Biochemist: The target is UPF0102 protein ROA7745_01258, from Roseovarius.

Target sequence: MTGQTDINARSAAARARRDAGQRADLSGRSAEARVAAEYERMGYDLIETRWRGTGGEVDFIFAQGDLLVFTEVKKARSIDAAIRSLRTGQMQRIHRAASEYLAHAPNGQLSEVRFDLAAMDGSGHIQLIENAFGHF

Starting binder: MKIVEDASVNGYEVKAELEETDPDGYKTYSFVVTNKKGKEREFRIRSLKNASSVLRIALRLAQ

Computed backbone of the complex, before any changes:
């Protein structure tokens, strides 16, 4: 039984090391990772993370067909706090980043575009709000 | 299921629809919010919360 027990111990140790490293990374960036996983579960392809242009940045860029989705992630005690944080200047930065990114997207400025807010509360629950950045 | 609410507070009108409930309990709601000038904004919200709670989110975003 020594060989089987030793193999199982090695496998468990290897999994524990990978899990500890992944858990430590996710602890530092857990909201963003969970949001990306949720979008991928919904069938979106992750294109960019923390994409930075010259005048703006965005947490994620996703694609589904000809649609490009620019998503900002907010951790906040409440959705109200997340919305207030969004409105204090981040909307313009995200719109600038999207405009710059679209300059080299496959369909360029003809891509369908959506701007989303992913708000995560203190319990880790996500509220995904499509078209959160629009105006009347 | 369609949920229609005429919100007369501050002149906004809201139409809401529950589009989908996922196996994990998340619900997808669509909203159309119309201001006093007749202009519309659309939202889609995916959440574990009920319709009343996400409606308040849509109204807050429309302001």

Structural biologist: Every structure and binding outcome here is computed, not measured.

Biochemist: Evaluate D24R/R41S/R60K in the binder: better, worse or equivalent?

Structural biologist: Better, as predicted, so it becomes the working design. Loop residue 24, previously without a steady partner, forms a salt bridge with target E38, though near the target's positive R41. That may outweigh the losses: S41 gives up most of the hold on target G134–F136, and K60 drops the salt bridge to target D80.

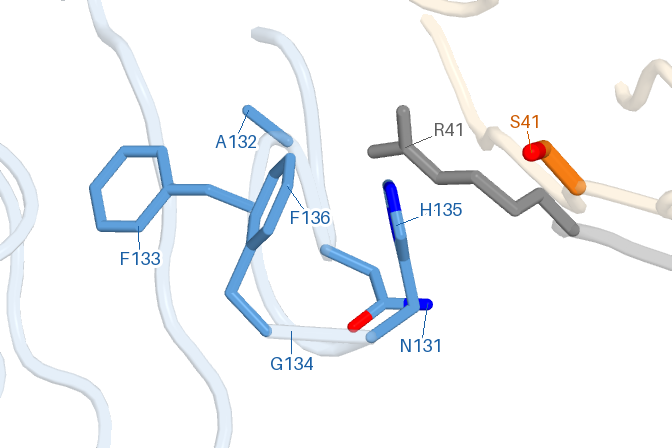
R41S beside target N131–F136, with the old side chain gray, the new one orange and target residues blue. These views use one predicted model apiece and draw its polar contacts as dashes; only those that persist from model to model count as bonds in the text.

Biochemist: Should S41R/R46K keep, gain or lose binding?

Structural biologist: It is predicted to gain, and both edits stay. On the binder's fourth strand, restored R41 again lies against target G134–F136 and hydrogen-bonds to the backbone there. K46 trades contact with target M42 for a salt bridge to target E38. Either could explain the gain.

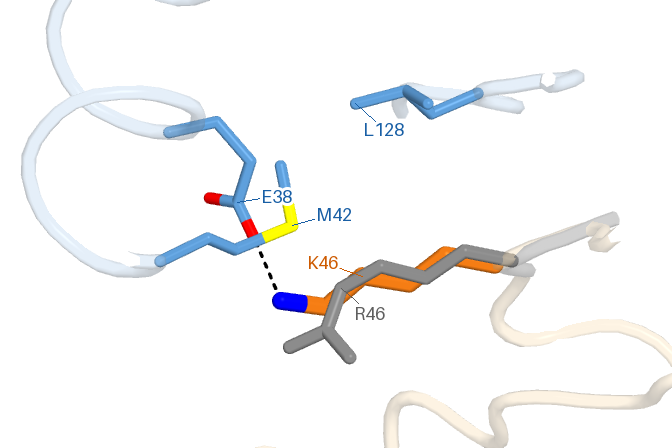
R46K with target E38, M42 and L128.

Biochemist: Is V33R/N35L/R41I likely to strengthen binding?

Structural biologist: No, it probably weakens it greatly, and no reliable complex emerges. All three original side chains touch target F136. Isoleucine cannot make arginine's side-chain hydrogen bonds, and R33 puts charge beside an aromatic patch, but the culprit is uncertain.

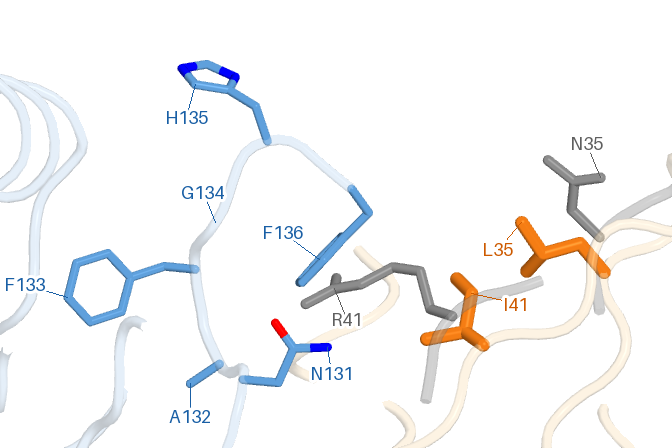
R41I and N35L near target N131–F136.

Biochemist: Would V33A/R41Y/K49G hurt binding?

Structural biologist: Yes, it's predicted to hurt badly, again leaving the placement uncertain. The binder loses R41's backbone-binding group, while the side chains grazing target F136 and Q127 are trimmed away. Since S41 is tolerated in round one, losing arginine may not be the whole explanation.

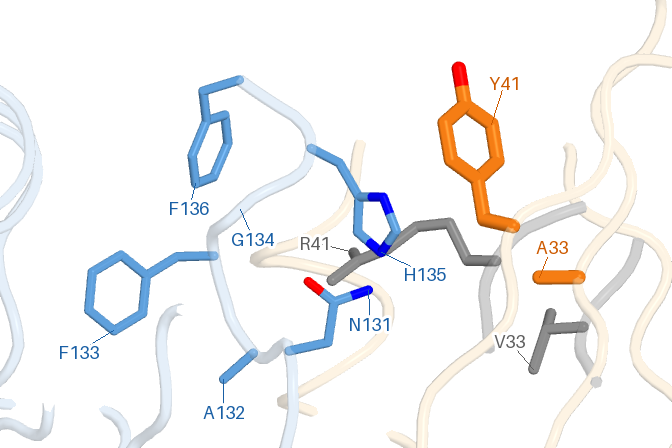
R41Y and V33A near target N131–F136.

Biochemist: Is binding worse or better with D6T/R24D/K46Y?

Structural biologist: Worse in the model, and the binder shifts. Y46 hydrogen-bonds to target E38 and rests against target M42 and L128, but both salt bridges to that glutamate disappear, a plausible cost. Position 6 has no steady contact either way.

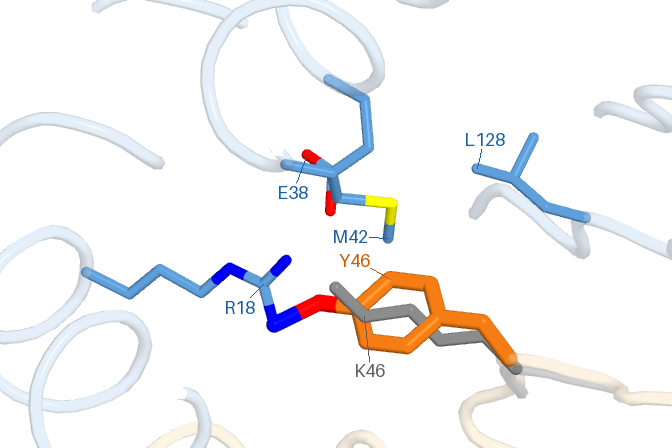
K46Y with target E38, M42 and L128, the old binder laid onto the new pose.

Biochemist: How does K49D/K60R/A62L compare?

Structural biologist: It is a better predicted binder, and we carry it forward. In a loop, D49 hydrogen-bonds to target Q127, which lysine only brushed. On the helix, L62 offers target F136 a larger hydrophobic partner, while R60 only skims target D80 and I83. Binder F43 also gains contact with target N131. No edit can take sole credit.

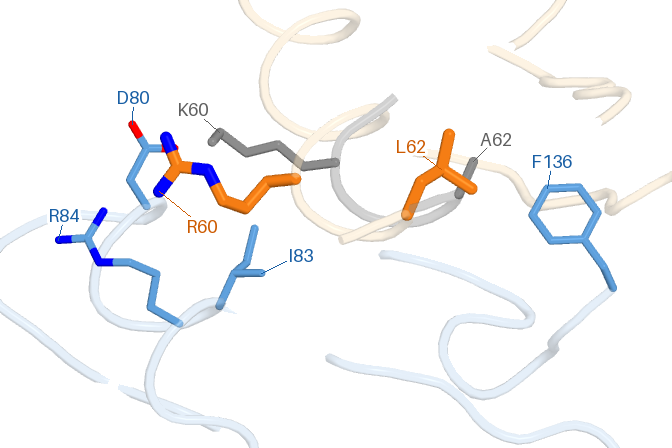
K60R and A62L with target D80, I83, R84 and F136.

Biochemist: What is expected of R44H/K46W?

Structural biologist: A large predicted loss. Both fourth-strand positions keep their backbone hydrogen bonds to the target, but H44 loses the salt bridge to target E130, and W46 the one to target E38. Tryptophan's added contact with target M42, I126 and L128 apparently cannot compensate.

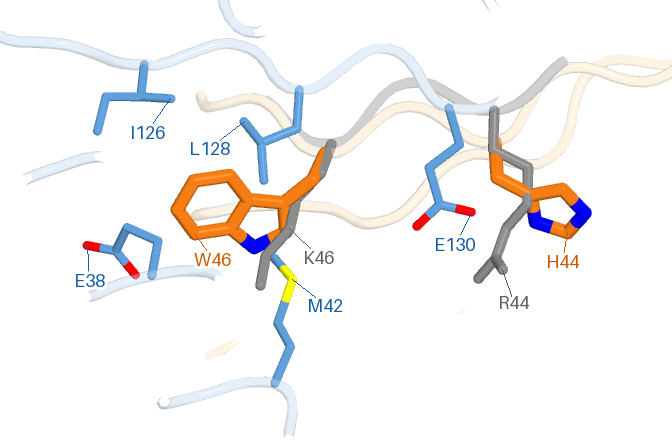
K46W and R44H with target E38, M42, I126, L128 and E130.

Biochemist: Is D49P/R60P likely to improve binding?

Structural biologist: No, it probably makes it far weaker. P49 swaps the hydrogen bond to target Q127 for contact with target H125, and P60 has no steady partner. Lacking a backbone NH, proline may also distort the binder's helix.

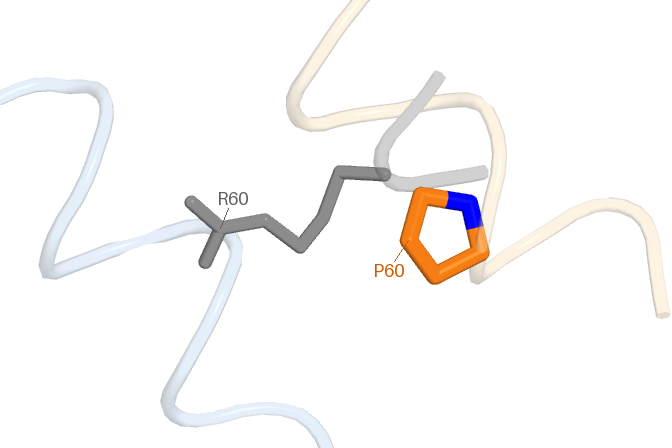
R60P, with the old binder laid onto the new pose.

Biochemist: Would V33I/E42K/R44Q harm the interaction?

Structural biologist: Yes, severely, by prediction. Neutral Q44 keeps the backbone pairing with target E130 but loses the salt bridge, my main suspect. I33 also touches target F136 less than valine does, while K42 retains its backbone hydrogen bond to target N131.

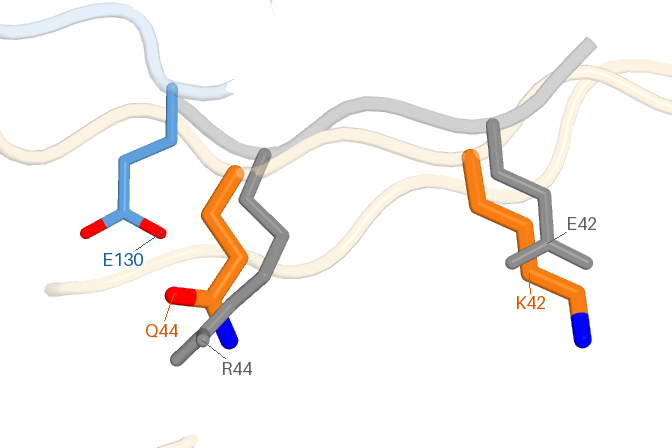
R44Q and E42K with target E130.

Biochemist: Worse or better with R24W/V33K/I57Q?

Structural biologist: Much worse in the prediction, with no dependable binding arrangement. W24 cannot form a salt bridge with target E38, and polar side chains replace the hydrophobic ones meeting target F136 and I79. Any of these could contribute.

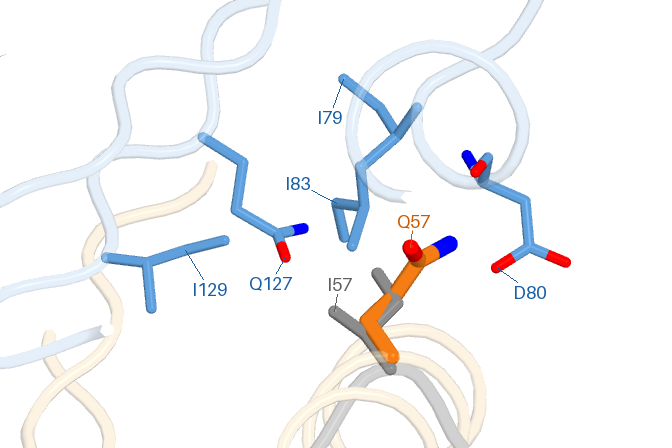
I57Q near target I79, D80, I83, Q127 and I129.

Biochemist: Evaluate T34R/E40P/E42D.

Structural biologist: A far worse predicted binder. Positions 34 and 40 lose their light touch on target F136, and binder Y12 and V33 lose that ring too, although D42 keeps its backbone bond to target N131. Proline may disturb the fourth strand and the surface around it.

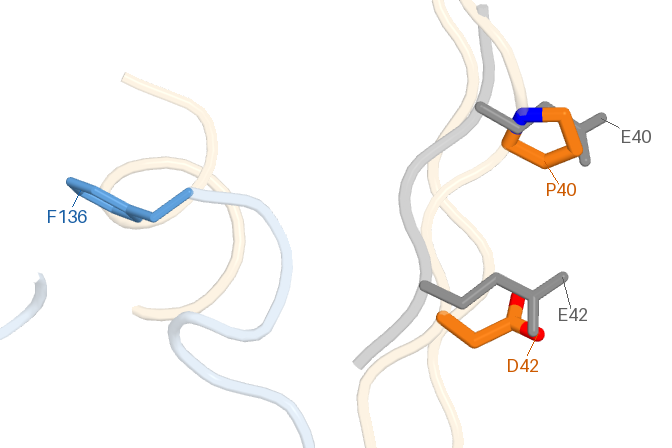
E42D and E40P with target F136.

Biochemist: Does Y12L/R24N/T34F keep, gain or lose binding?

Structural biologist: It is expected to lose a great deal, and the model cannot place it reliably. The edits remove Y12's aromatic contact with target F136 and the charge paired with target E38, and add bulk at 34. Their effects cannot be separated.

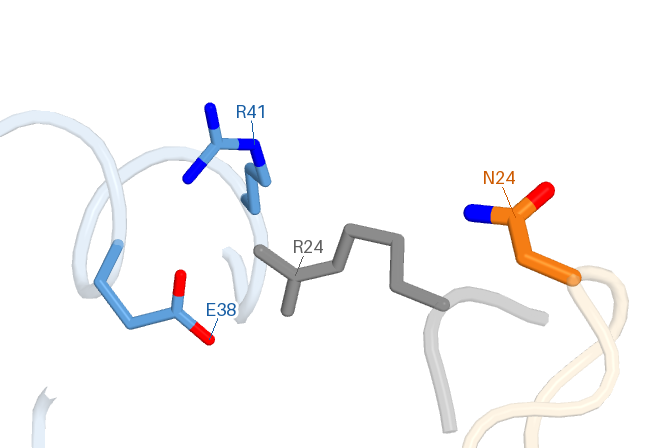
R24N near target E38 and R41, the variant laid onto the earlier design's pose.

Biochemist: Is K2E/Y26W/L48A likely to strengthen binding?

Structural biologist: Yes, it is predicted to, and this becomes the working design. On the third strand, tyrosine only grazes target H125 and I126, whereas the larger W26 lies against target E38, I126 and L128. That burial probably helps, even though A48 lets go of target H125 and binder K46 exchanges its salt bridge for contact with target E130. Position 2 has no steady partner.

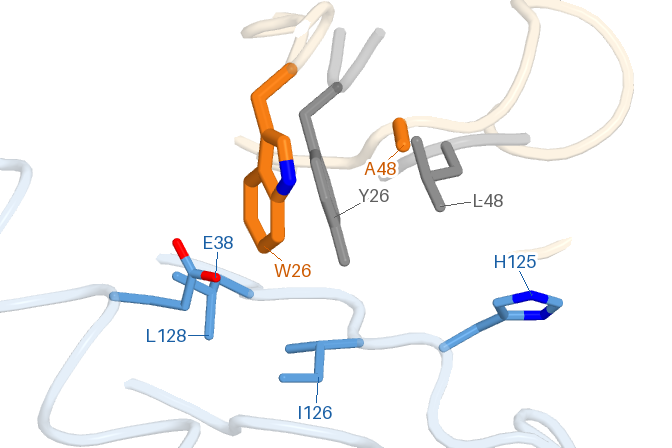
Y26W and L48A with target E38, H125, I126 and L128.

Biochemist: Would K46S/D49N hurt?

Structural biologist: Yes, the predicted damage is large. S46 still pairs with the backbone of target L128 but seems too short to reach target M42 and E130. N49 loses the hydrogen bond to target Q127, so even this conservative swap may matter.

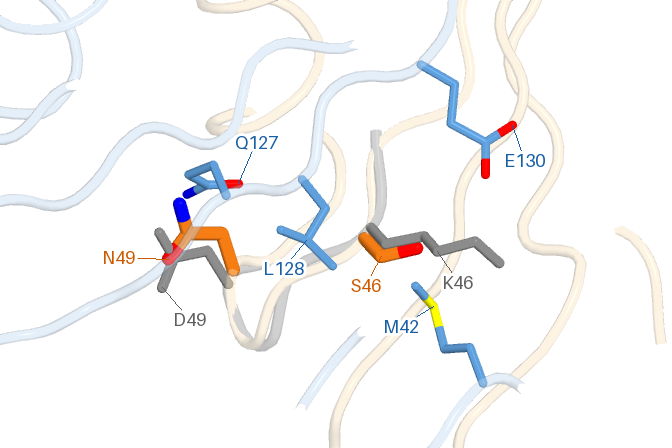
K46S and D49N with target M42, Q127, L128 and E130.

Biochemist: Is binding worse or better with Y12R/E42R/K46R?

Structural biologist: Worse, as modelled. R42 and R46 preserve their predecessors' contacts, but R12 leaves target F136, as do binder V33, N35 and K39. That suggests tyrosine helps organize the cluster around this ring.

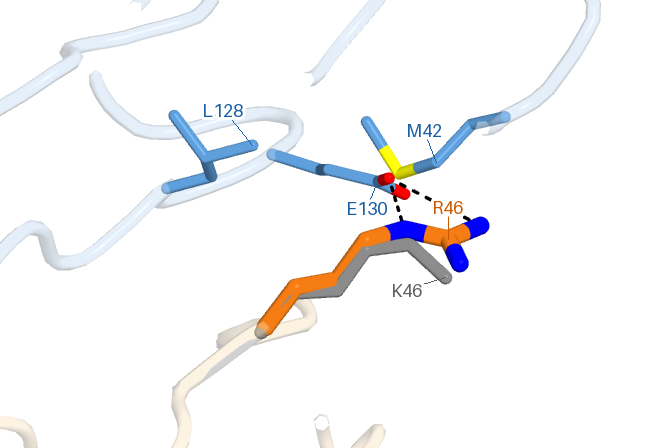
K46R with target M42, L128 and E130.

Biochemist: How does S47T/N50D rate?

Structural biologist: As a worse predicted binder. At the end of the fourth strand, T47 still touches target Q127, but its hydrogen bond moves from that residue to the backbone of target I126. Position 50 has no steady contact before or after. The contacts don't clearly explain the drop.

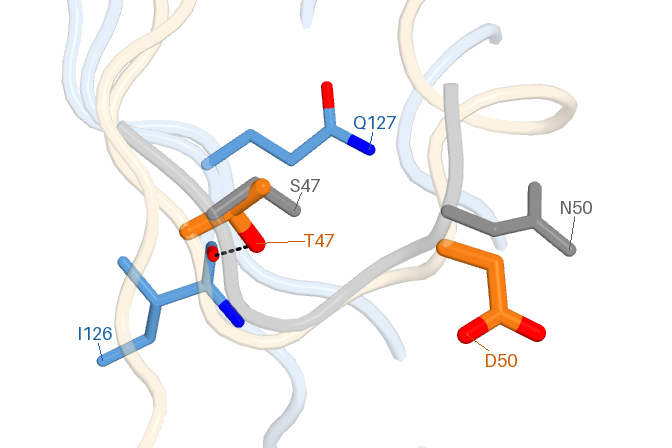
S47T and N50D with target I126 and Q127.

Biochemist: Can we expect a gain from K39R/V54N/L61Y?

Structural biologist: No, the prediction is a steep loss. R39 stays against target F136. On the helix, N54 gains a hydrogen bond to target Q127 as binder S47 loses its own, and Y61 reaches beyond leucine's light contacts to target M91 and L117. Perhaps the ring crowds this hydrophobic pocket or buries its hydroxyl unfavorably.

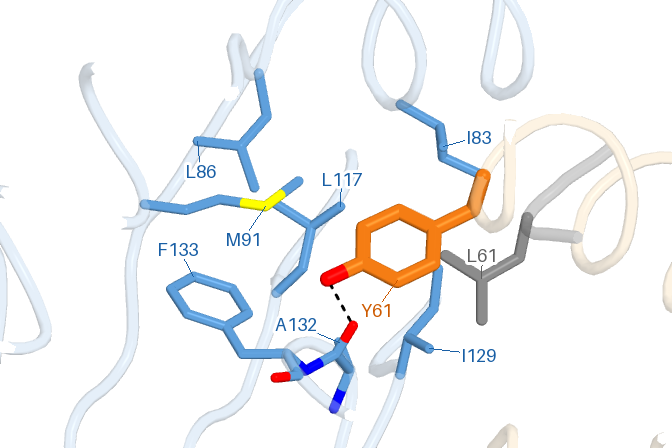
L61Y with target I83, M91, L117 and A132.

Biochemist: Would E42Q/F43I/I57S weaken binding?

Structural biologist: Yes, it's predicted to. Q42 and I43 both lose their contacts with target N131. S57 hydrogen-bonds to target Q127 but abandons target I79, probably a poor exchange for hydrophobic contact.

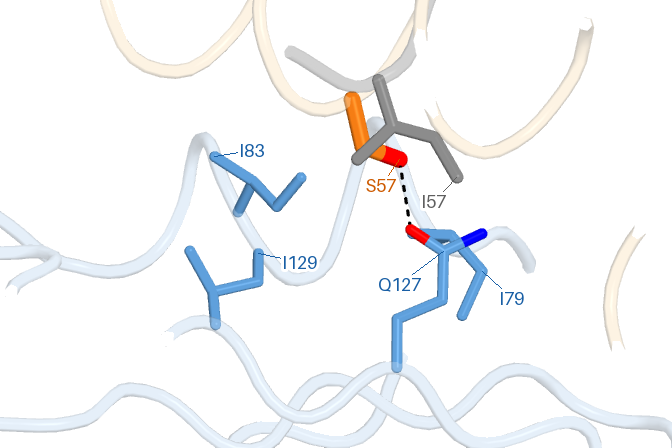
I57S with target I79, I83, Q127 and I129.

Biochemist: Which design is best overall?

Structural biologist: The working design from round thirteen, with a confidently modelled interface and far better predicted binding than the start. Its net edits are K2E/D24R/Y26W/R46K/L48A/K49D/A62L.

Final binder: MEIVEDASVNGYEVKAELEETDPRGWKTYSFVVTNKKGKEREFRIKSADNASSVLRIALRLLQ

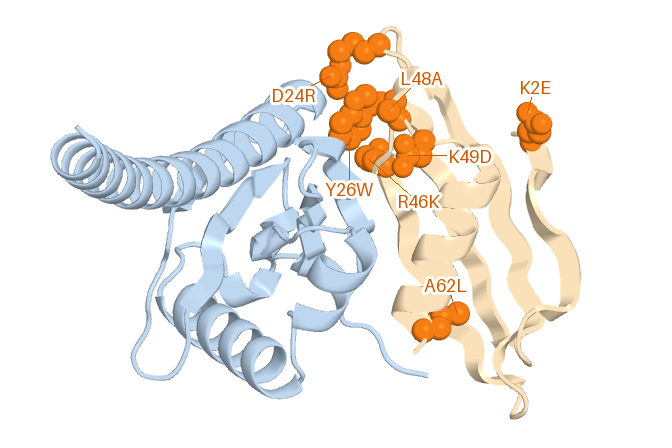
The final complex, with the target pale blue, the binder pale orange and side chains that differ from the start as orange spheres.

Biochemist: What does this target want from a binder?

Structural biologist: The predictions favor a strand whose backbone pairs with target L128 and E130, though every round combines edits, so individual preferences are inferences. Along that binder strand, they favor arginine at 41 for the target's terminal loop, phenylalanine at 43 for target N131, arginine at 44 for target E130, and long, flexible lysine at 46.

Around it, binder R24 supplies positive charge to target E38, W26 covers target I126 and L128, and S47 and D49 hydrogen-bond to target Q127. Binder Y12, V33, N35, K39 and L62 surround target F136. On the helix, hydrophobic I57 meets target I79, and R60 pairs with target D80.

The predictions argue against removing the charge at 24 or 44, putting serine or an aromatic at 46, making 33 or 57 polar, placing tyrosine at 61, or introducing proline into the pairing strand or helix.